Mutating a nanobody against a Methylococcaceae rubrerythrin

The starting design is a 122-residue nanobody that sits against the helices of the target, a rubrerythrin from Methylococcaceae. All structures and binding effects here are model predictions, so experiments might show otherwise.

Target sequence: MKKHLRNFEQAKDVLDYGIDLHGQLGALYHALGRHSDQDRAKLVLDYLGHHERERGQALRRFEQIPDVNGLDVWLQFAPNPDIERLLADCAVRPDASVDDIVDIAMRFDAALIEIYQEASRQAESTPAKGLFDHLVDMATQERQRFVRDVEWVQDI

Starting nanobody: EVQLQASGGGFVQPGGSLRLSCAASGATSSLYEMGWFRQAPGKEREFVSAIVSLLPNIHYYADSVKGRFTISRDNSKNTVYLQMNSLRAEDTATYYCAWNDLDDPDGGYYYWGQGTQVTVSS

In silico complex, binder last:
Amino acid sequence: MKKHLRNFEQAKDVLDYGIDLHGQLGALYHALGRHSDQDRAKLVLDYLGHHERERGQALRRFEQIPDVNGLDVWLQFAPNPDIERLLADCAVRPDASVDDIVDIAMRFDAALIEIYQEASRQAESTPAKGLFDHLVDMATQERQRFVRDVEWVQDI
Amino acid sequence: EVQLQASGGGFVQPGGSLRLSCAASGATSSLYEMGWFRQAPGKEREFVSAIVSLLPNIHYYADSVKGRFTISRDNSKNTVYLQMNSLRAEDTATYYCAWNDLDDPDGGYYYWGQGTQVTVSS
Repeated sequence: MKKHLRNFEQAKDVLDYGIDLHGQLGALYHALGRHSDQDRAKLVLDYLGHHERERGQALRRFEQIPDVNGLDVWLQFAPNPDIERLLADCAVRPDASVDDIVDIAMRFDAALIEIYQEASRQAESTPAKGLFDHLVDMATQERQRFVRDVEWVQDI
Repeated sequence: EVQLQASGGGFVQPGGSLRLSCAASGATSSLYEMGWFRQAPGKEREFVSAIVSLLPNIHYYADSVKGRFTISRDNSKNTVYLQMNSLRAEDTATYYCAWNDLDDPDGGYYYWGQGTQVTVSS
């Protein structure tokens, strides 16, 4: 199958990409959890699956607000190809450990944060910059919370 | 409402092959898991194989069928196939397909098809 690389041409395209990625990650984590034979991995995957679904729903709700300014701001960059490679790697590792799952989740979050950071740079001097800065802040805070939650499960 | 139709069962000699089909209708989600399960008389239903609709597809197999069974799907027809090769008497069972909507937060194999009988005997 050909790579699914496309340029982001409007700020809306970045939101659409994030919404789709969160849906795919939610589905991935739930599928991995269903087939895992490790109780701790199932707990982490259940948490991640629900979390990703909530993140995608929040972005979809935000995109539907009629007076959100700046979603038509012109952009020119492509998503990091590492995201597609990471999805493919997960497809061949159905027995991932908790440490593997955490590493994978952290790498997806880092890749998405990089996308929002580039969108913020290109949207400078427009209302869309504030949106992407907010998305960076939210993703960073959620990543920190996730690390704490998983460490608690691992210590018990 | 998802409705599932399983077909393709039959009688076959040991070492033979069969191909099962499960056609889904009424499904609106592109993110799903479709599974095959089987139940022999007097036994509990057991997992056989599953396919997840991510790109690339993720495939799962029970240890007892790895290397002999292959799961695949046809996106244009919302149909999942189970190619069963090197069949053994122990594979004799009623085979069921089931659908898990991965967009549903209460997910699980909630939708089930009618079974199709597979009989492996000399």

Numbering is sequential along each chain, not by an antibody scheme. The binder's CDR1 and CDR2 lie across target Gly23 to His35, and CDR2 also reaches target Met1, Ala88 and Ala91. Framework residues Phe47 and Tyr60 rest on target His35, while CDR3 extends to target His50 and Arg53. Each round mutates the running best.

1. Pro56Arg replaces a CDR2 proline resting on target Ala88. The variant is predicted to bind about as strongly as the running best and is not kept. Arginine holds the same contact, suggesting that the proline ring is not essential.

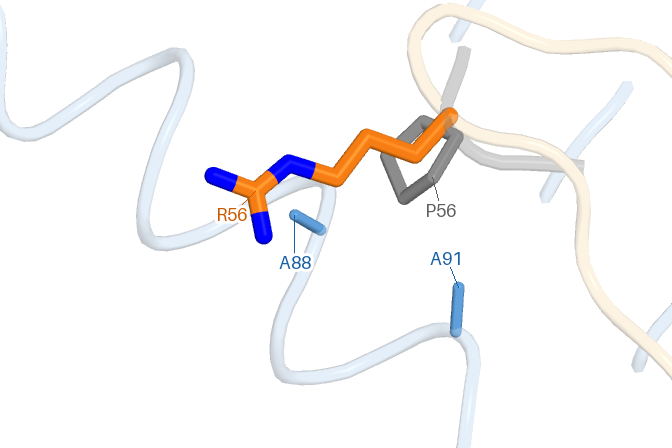
Pro56Arg beside target Ala88 and Ala91, with the old side chain gray, the new one orange and target residues blue. Only one of the repeated predictions is pictured each time, with dashes for its possible hydrogen bonds; a bond that most other predictions lack is treated as absent in the text.

2. Val52Phe and Asn57Arg alter CDR2 residues that respectively pack on target Ala31 and graze Ala91. With these, the binder appears in the model to bind less tightly. It has no reliable pose; either larger side chain might crowd the interface.

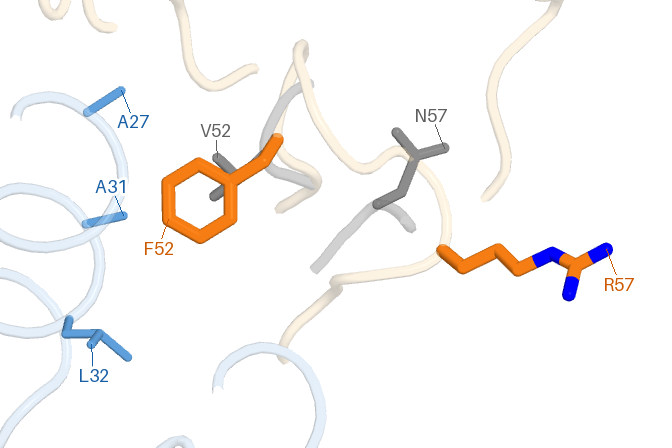
Val52Phe and Asn57Arg, overlaid on the earlier pose, near target Ala27, Ala31 and Leu32.

3. Ser30Glu adds charge at a CDR1 position with no lasting target contact. Relative to the running best, it makes a poorer predicted binder. The placement becomes uncertain, which the contacts do not explain.

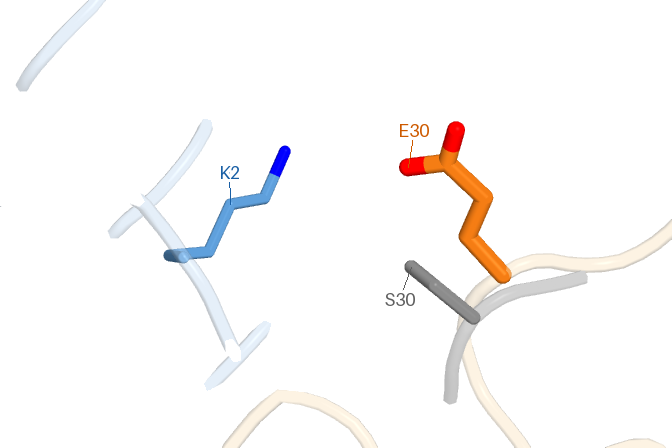
Ser30Glu near target Lys2.

4. Leu54Val shortens a CDR2 side chain lying against target Gln24 and Leu28. The variant is predicted to bind more strongly and becomes the running best. Valine settles on target Ala27, and the backbone of binder Leu55 gains a hydrogen bond to Gln24. The shorter side chain probably lets the loop sit closer.

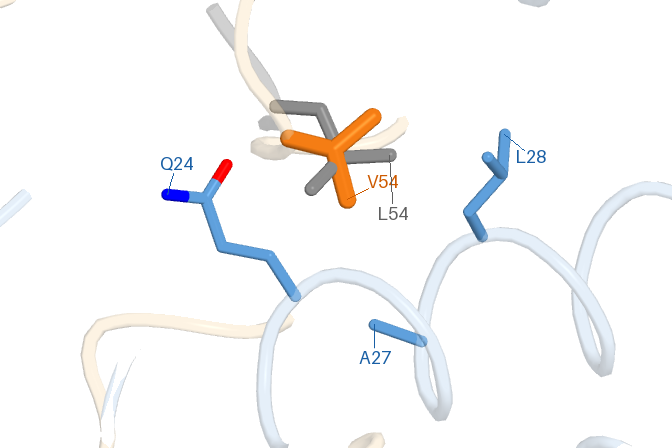
Leu54Val among target Gln24, Ala27 and Leu28.

5. Glu33Asn, Pro56Val, Asp103Glu and Asp104Glu come together. Glu33 now pairs with target Arg34 and hydrogen-bonds to His35, Pro56 rests on Leu87 and Ala88, Asp103 makes a backbone hydrogen bond with Arg53, and Asp104 has no steady partner. Modelled binding is far weaker, with no dependable pose. Losing the Glu33 charge is one possible cause.

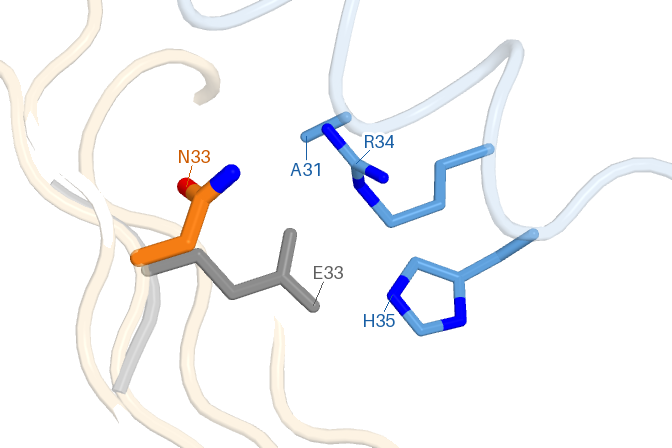
Glu33Asn, overlaid on the earlier pose, by target Ala31, Arg34 and His35.

6. Glu33Trp and Asp103Met put hydrophobic side chains in place of the acids that engage target Arg34, His35 and Arg53. The pair makes a much poorer predicted binder, which the model cannot place with confidence. Acids plausibly suit these basic surroundings better.

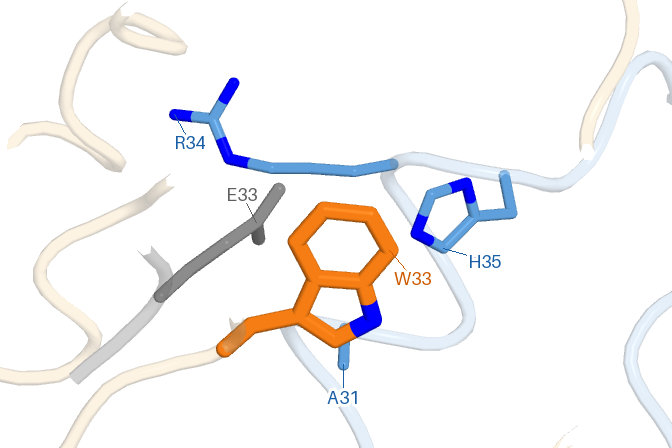
Glu33Trp by target Ala31, Arg34 and His35.

7. Leu55Ser and Ile58Val shrink two CDR2 residues, the first touching target Met1 and Gln24, the second Ala91. The variant is expected to bind more strongly and is carried forward. Ser55 hydrogen-bonds to the backbone of target Leu87 and Cys90, Val58 packs on Leu28 and Cys90, and binder Asn57 bonds to the Ala88 backbone. Together, the smaller residues seem to open access to the target's main chain, although the Glu33 salt bridge lapses.

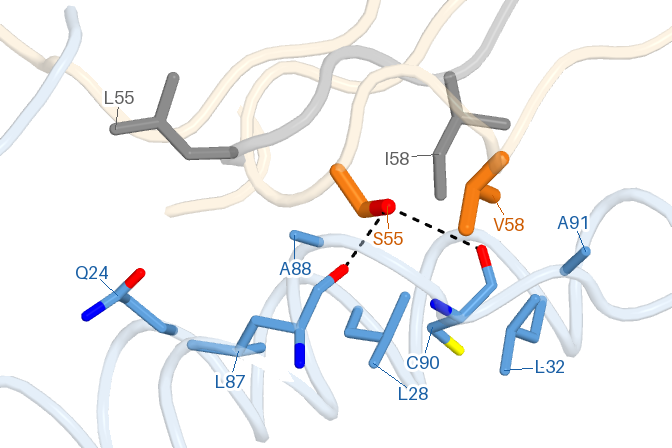
Leu55Ser and Ile58Val near target Leu28, Leu87, Cys90 and Ala91.

8. Leu31Thr, Glu33Asn, Ser55Phe and Asp103Tyr change the residues meeting, in order, target Gly23, Gln24 and Ala27; His35; the Leu87 and Cys90 backbone; and Arg53, now also through a salt bridge. With these, the binder is computed to bind far less tightly. No clear pose emerges, perhaps because several polar contacts are disturbed at once.

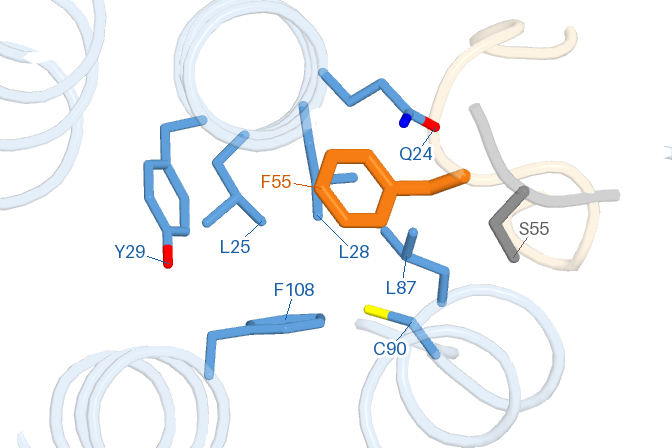
Ser55Phe, overlaid on the earlier pose, near target Gln24, Leu28, Leu87 and Cys90.

9. Leu31Ile, Ala50Pro, Val58Ile and Asp103Phe alter the leucine on the target's helix, an alanine brushing His35, the valine on Leu28 and Cys90, and the partner of Arg53. Relative to the running best, this is a far poorer predicted binder, without a trustworthy pose. Proline may distort the binder's strand, and phenylalanine cannot form a salt bridge.

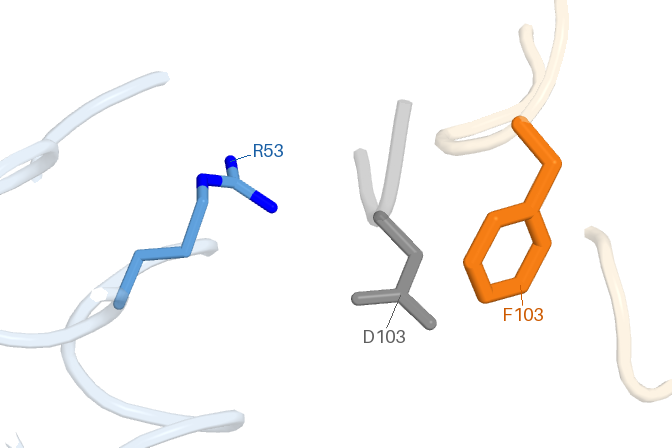
Asp103Phe, overlaid on the earlier pose, beside target Arg53.

10. Val54Tyr enlarges a residue on target Gln24, while Leu102Gly removes a CDR3 side chain covering Ala27 and Ala31. The variant is predicted to bind less strongly. Tyr54 reaches target Met1, Gly102 makes little contact, and the binder shifts so that its Tyr32 takes over from Leu31. Added bulk or lost hydrophobic cover could be responsible.

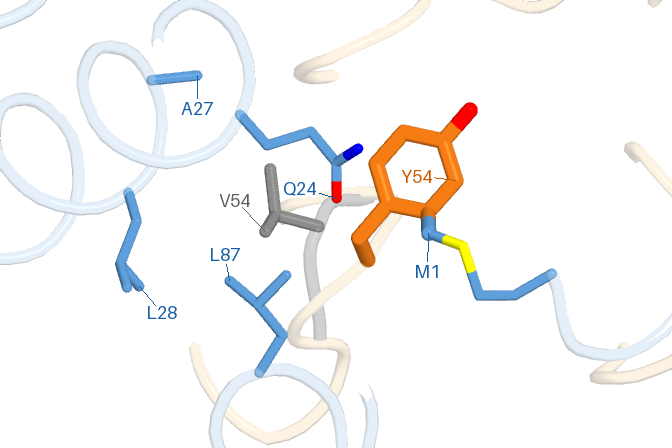
Val54Tyr near target Met1, Gln24, Ala27 and Leu28.

11. Ser30Glu, Leu31Asn, Pro105Asp and Gly108Asp come together. Leu31 lies on target Gly23, Gln24 and Ala27, Pro105 lies on Arg53, and the other two lack steady contacts. The model has this variant binding far more tightly, and it becomes the running best. Glu30 grazes target Lys2, Asn31 keeps Ala27, Asp105 meets His50, and both Asp108 and Glu33 form salt bridges with Arg34. Charge complementarity may help, but no single mutation can take the credit, and Ser30Glu alone was unfavorable earlier.

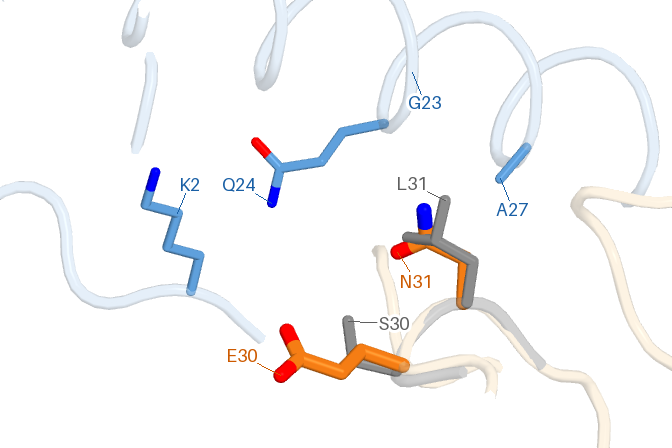
Leu31Asn and Ser30Glu by target Lys2, Gly23, Gln24 and Ala27.

12. Ser55Arg replaces the serine bonded to the backbone of target Leu87. It makes a poorer predicted binder. Arginine forms salt bridges with target Asp20 and Glu84, but binder Asn57 loses its hydrogen bonds to Ala88 and Asp89, and Val58 leaves Cys90. The new charge pairs apparently do not make up for loosening CDR2.

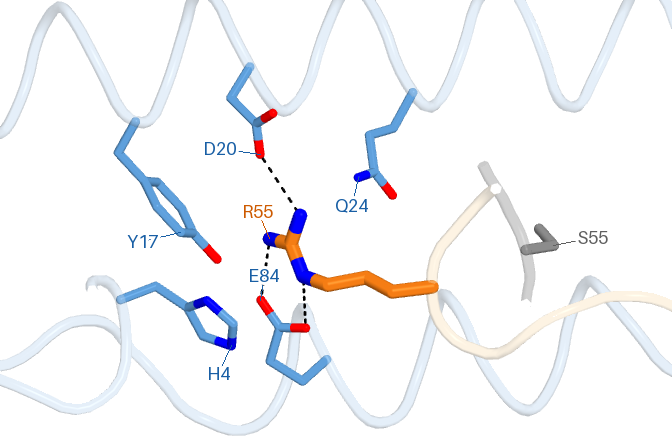
Ser55Arg, with the old binder overlaid on the new pose, near target His4, Asp20, Gln24 and Glu84.

13. Glu33Ser, Ser55Val, Leu102Tyr and Asp108Trp replace both salt-bridge partners of target Arg34, the hydroxyl bonded to Leu87, and the leucine on Ala27, His30 and Ala31. The variant is expected to bind far less strongly. Its pose is unresolved, and lost polar contacts and added bulk are both plausible causes.

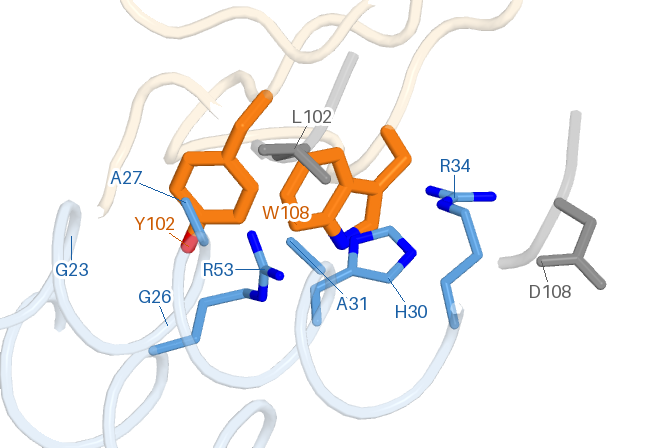
Leu102Tyr and Asp108Trp, overlaid on the earlier pose, near target Ala27, His30, Ala31 and Arg34.

14. Glu30Ala, Asn31Val, Ser53Lys and Asp108Glu change residues that respectively graze target Lys2, rest on Ala27, brush Met1 and pair with Arg34. With these, the binder appears far weaker in the model. It shifts, the first three positions lose touch, and Glu108 hardly reaches Arg34. The accompanying loss of CDR2 contacts with target Ala27 and Ala88 may explain the drop.

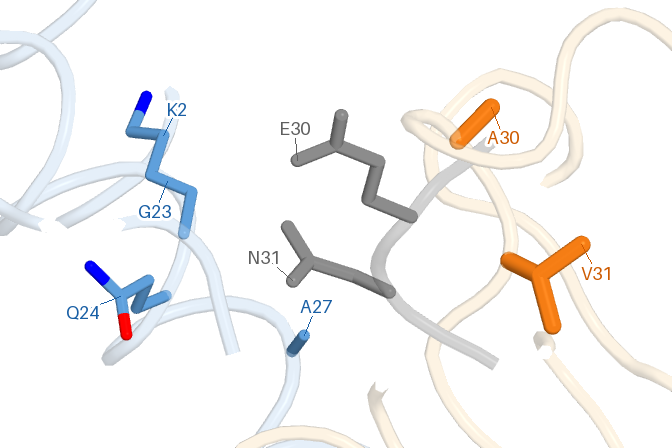
Asn31Val and Glu30Ala by target Lys2, Gly23, Gln24 and Ala27.

15. Val52Pro alters the contact with target Ala31, and Gly107Asp replaces a glycine making backbone hydrogen bonds with His30 and Arg34. The pair makes a poorer predicted binder. Pro52 keeps its contact, but Asp107 loses both bonds, hinting that this close approach needs glycine.

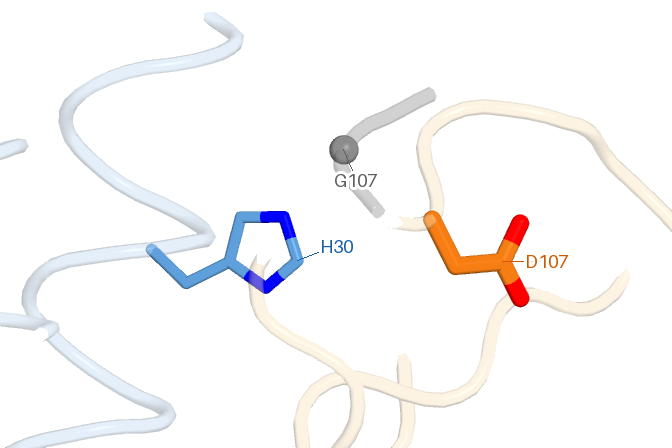
Gly107Asp beside target His30.

16. Asp108Asn neutralizes a salt-bridge partner of target Arg34. The variant is predicted to bind about as strongly, and the running best stands. Asparagine only skims target His30 and Arg34, so this salt bridge seems dispensable, perhaps because binder Glu33 also pairs with the arginine.

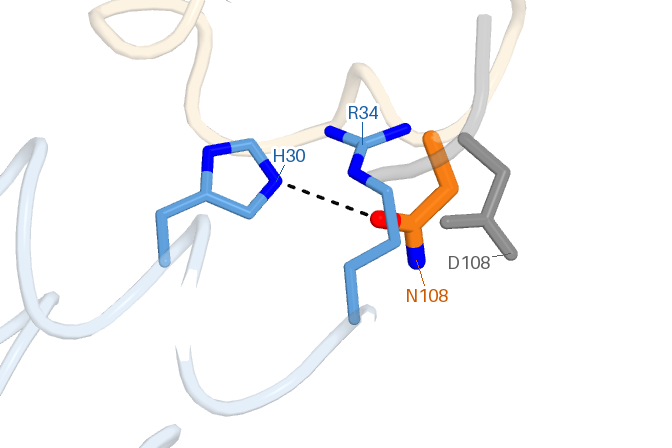
Asp108Asn beside target His30 and Arg34.

17. Ser53Thr adds a methyl group to a CDR2 residue in faint contact with target Met1. With it, modelled binding is less tight. Threonine has no steady partner, and binder Ser55 and Asn57 lose their hydrogen bonds to target Leu87, Ala88 and Asp89. The branched side chain probably disturbs the loop's shape.

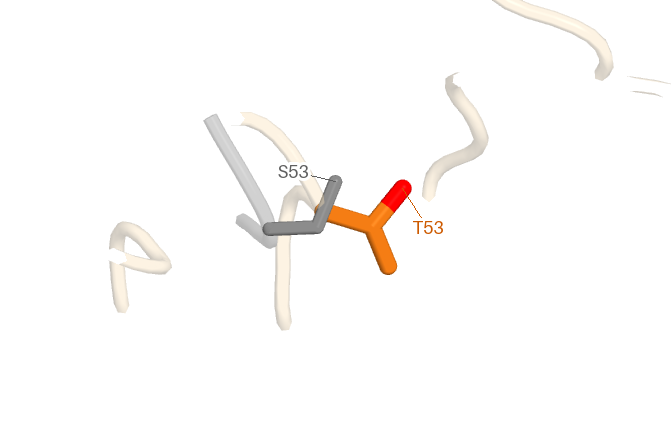
Ser53Thr, with no target residue close enough to draw.

18. Asn31Leu, Ala50Phe, Asp103Tyr and Asp105Glu change residues meeting target Ala27, His35 (faintly), Arg53 and His50, respectively. They make a far poorer predicted binder. Leu31 keeps Ala27 and Phe50 packs on His35, but the pose moves, Tyr103 loses Arg53 and Glu105 leaves His50. Binder Val54 and Ser55 also lose contacts, so the cost is probably spread across the interface.

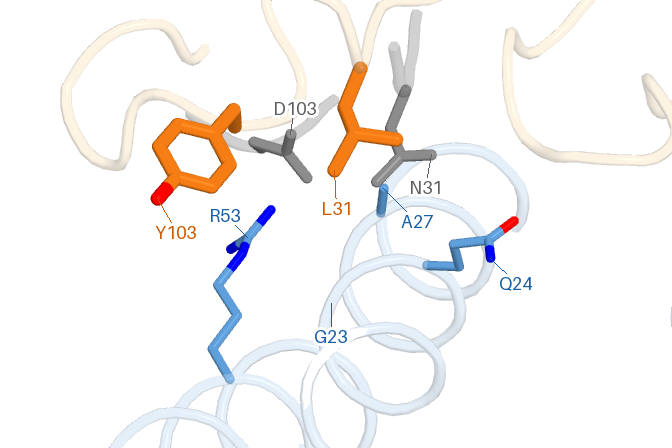
Asn31Leu and Asp103Tyr near target Gly23, Gln24, Ala27 and Arg53.

The best design overall comes from round 11 and carries Ser30Glu, Leu31Asn, Leu54Val, Leu55Ser, Ile58Val, Pro105Asp and Gly108Asp. It is predicted to bind far better than the start, with a confidently modelled interface.

Final nanobody: EVQLQASGGGFVQPGGSLRLSCAASGATSENYEMGWFRQAPGKEREFVSAIVSVSPNVHYYADSVKGRFTISRDNSKNTVYLQMNSLRAEDTATYYCAWNDLDDDDGDYYYWGQGTQVTVSS

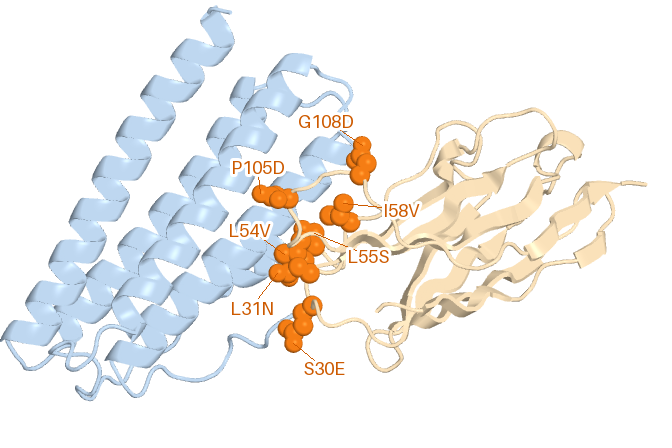
The final complex, with the target pale blue, the binder pale orange and side chains that differ from the start as orange spheres.

Against target Ala27, Leu28 and Ala31, the predictions favor modest hydrophobic side chains: binder Val52, Val54 and Leu102. Along target Leu87 to Ala91, they favor a compact CDR2, with Ser55 and Asn57 hydrogen-bonding and Val58 packing. Binder position 53 does best as serine, while 56 tolerated arginine.

Around target His30, Arg34, His35, His50 and Arg53, they favor an acidic, polar surface from binder Glu33, Asn100, Asp103 and Asp105, with Gly107 allowing close backbone contact and Phe47, Tyr60 and Tyr110 adding packing. Position 108 accepts aspartate or asparagine. Every variant replacing Glu33 or Asp103 is predicted to be far worse, though neither was changed alone.

The predictions argue against crowding these loops with aromatics, stripping the acidic face, or trading CDR2's hydrogen bonds for a long side chain's salt bridges.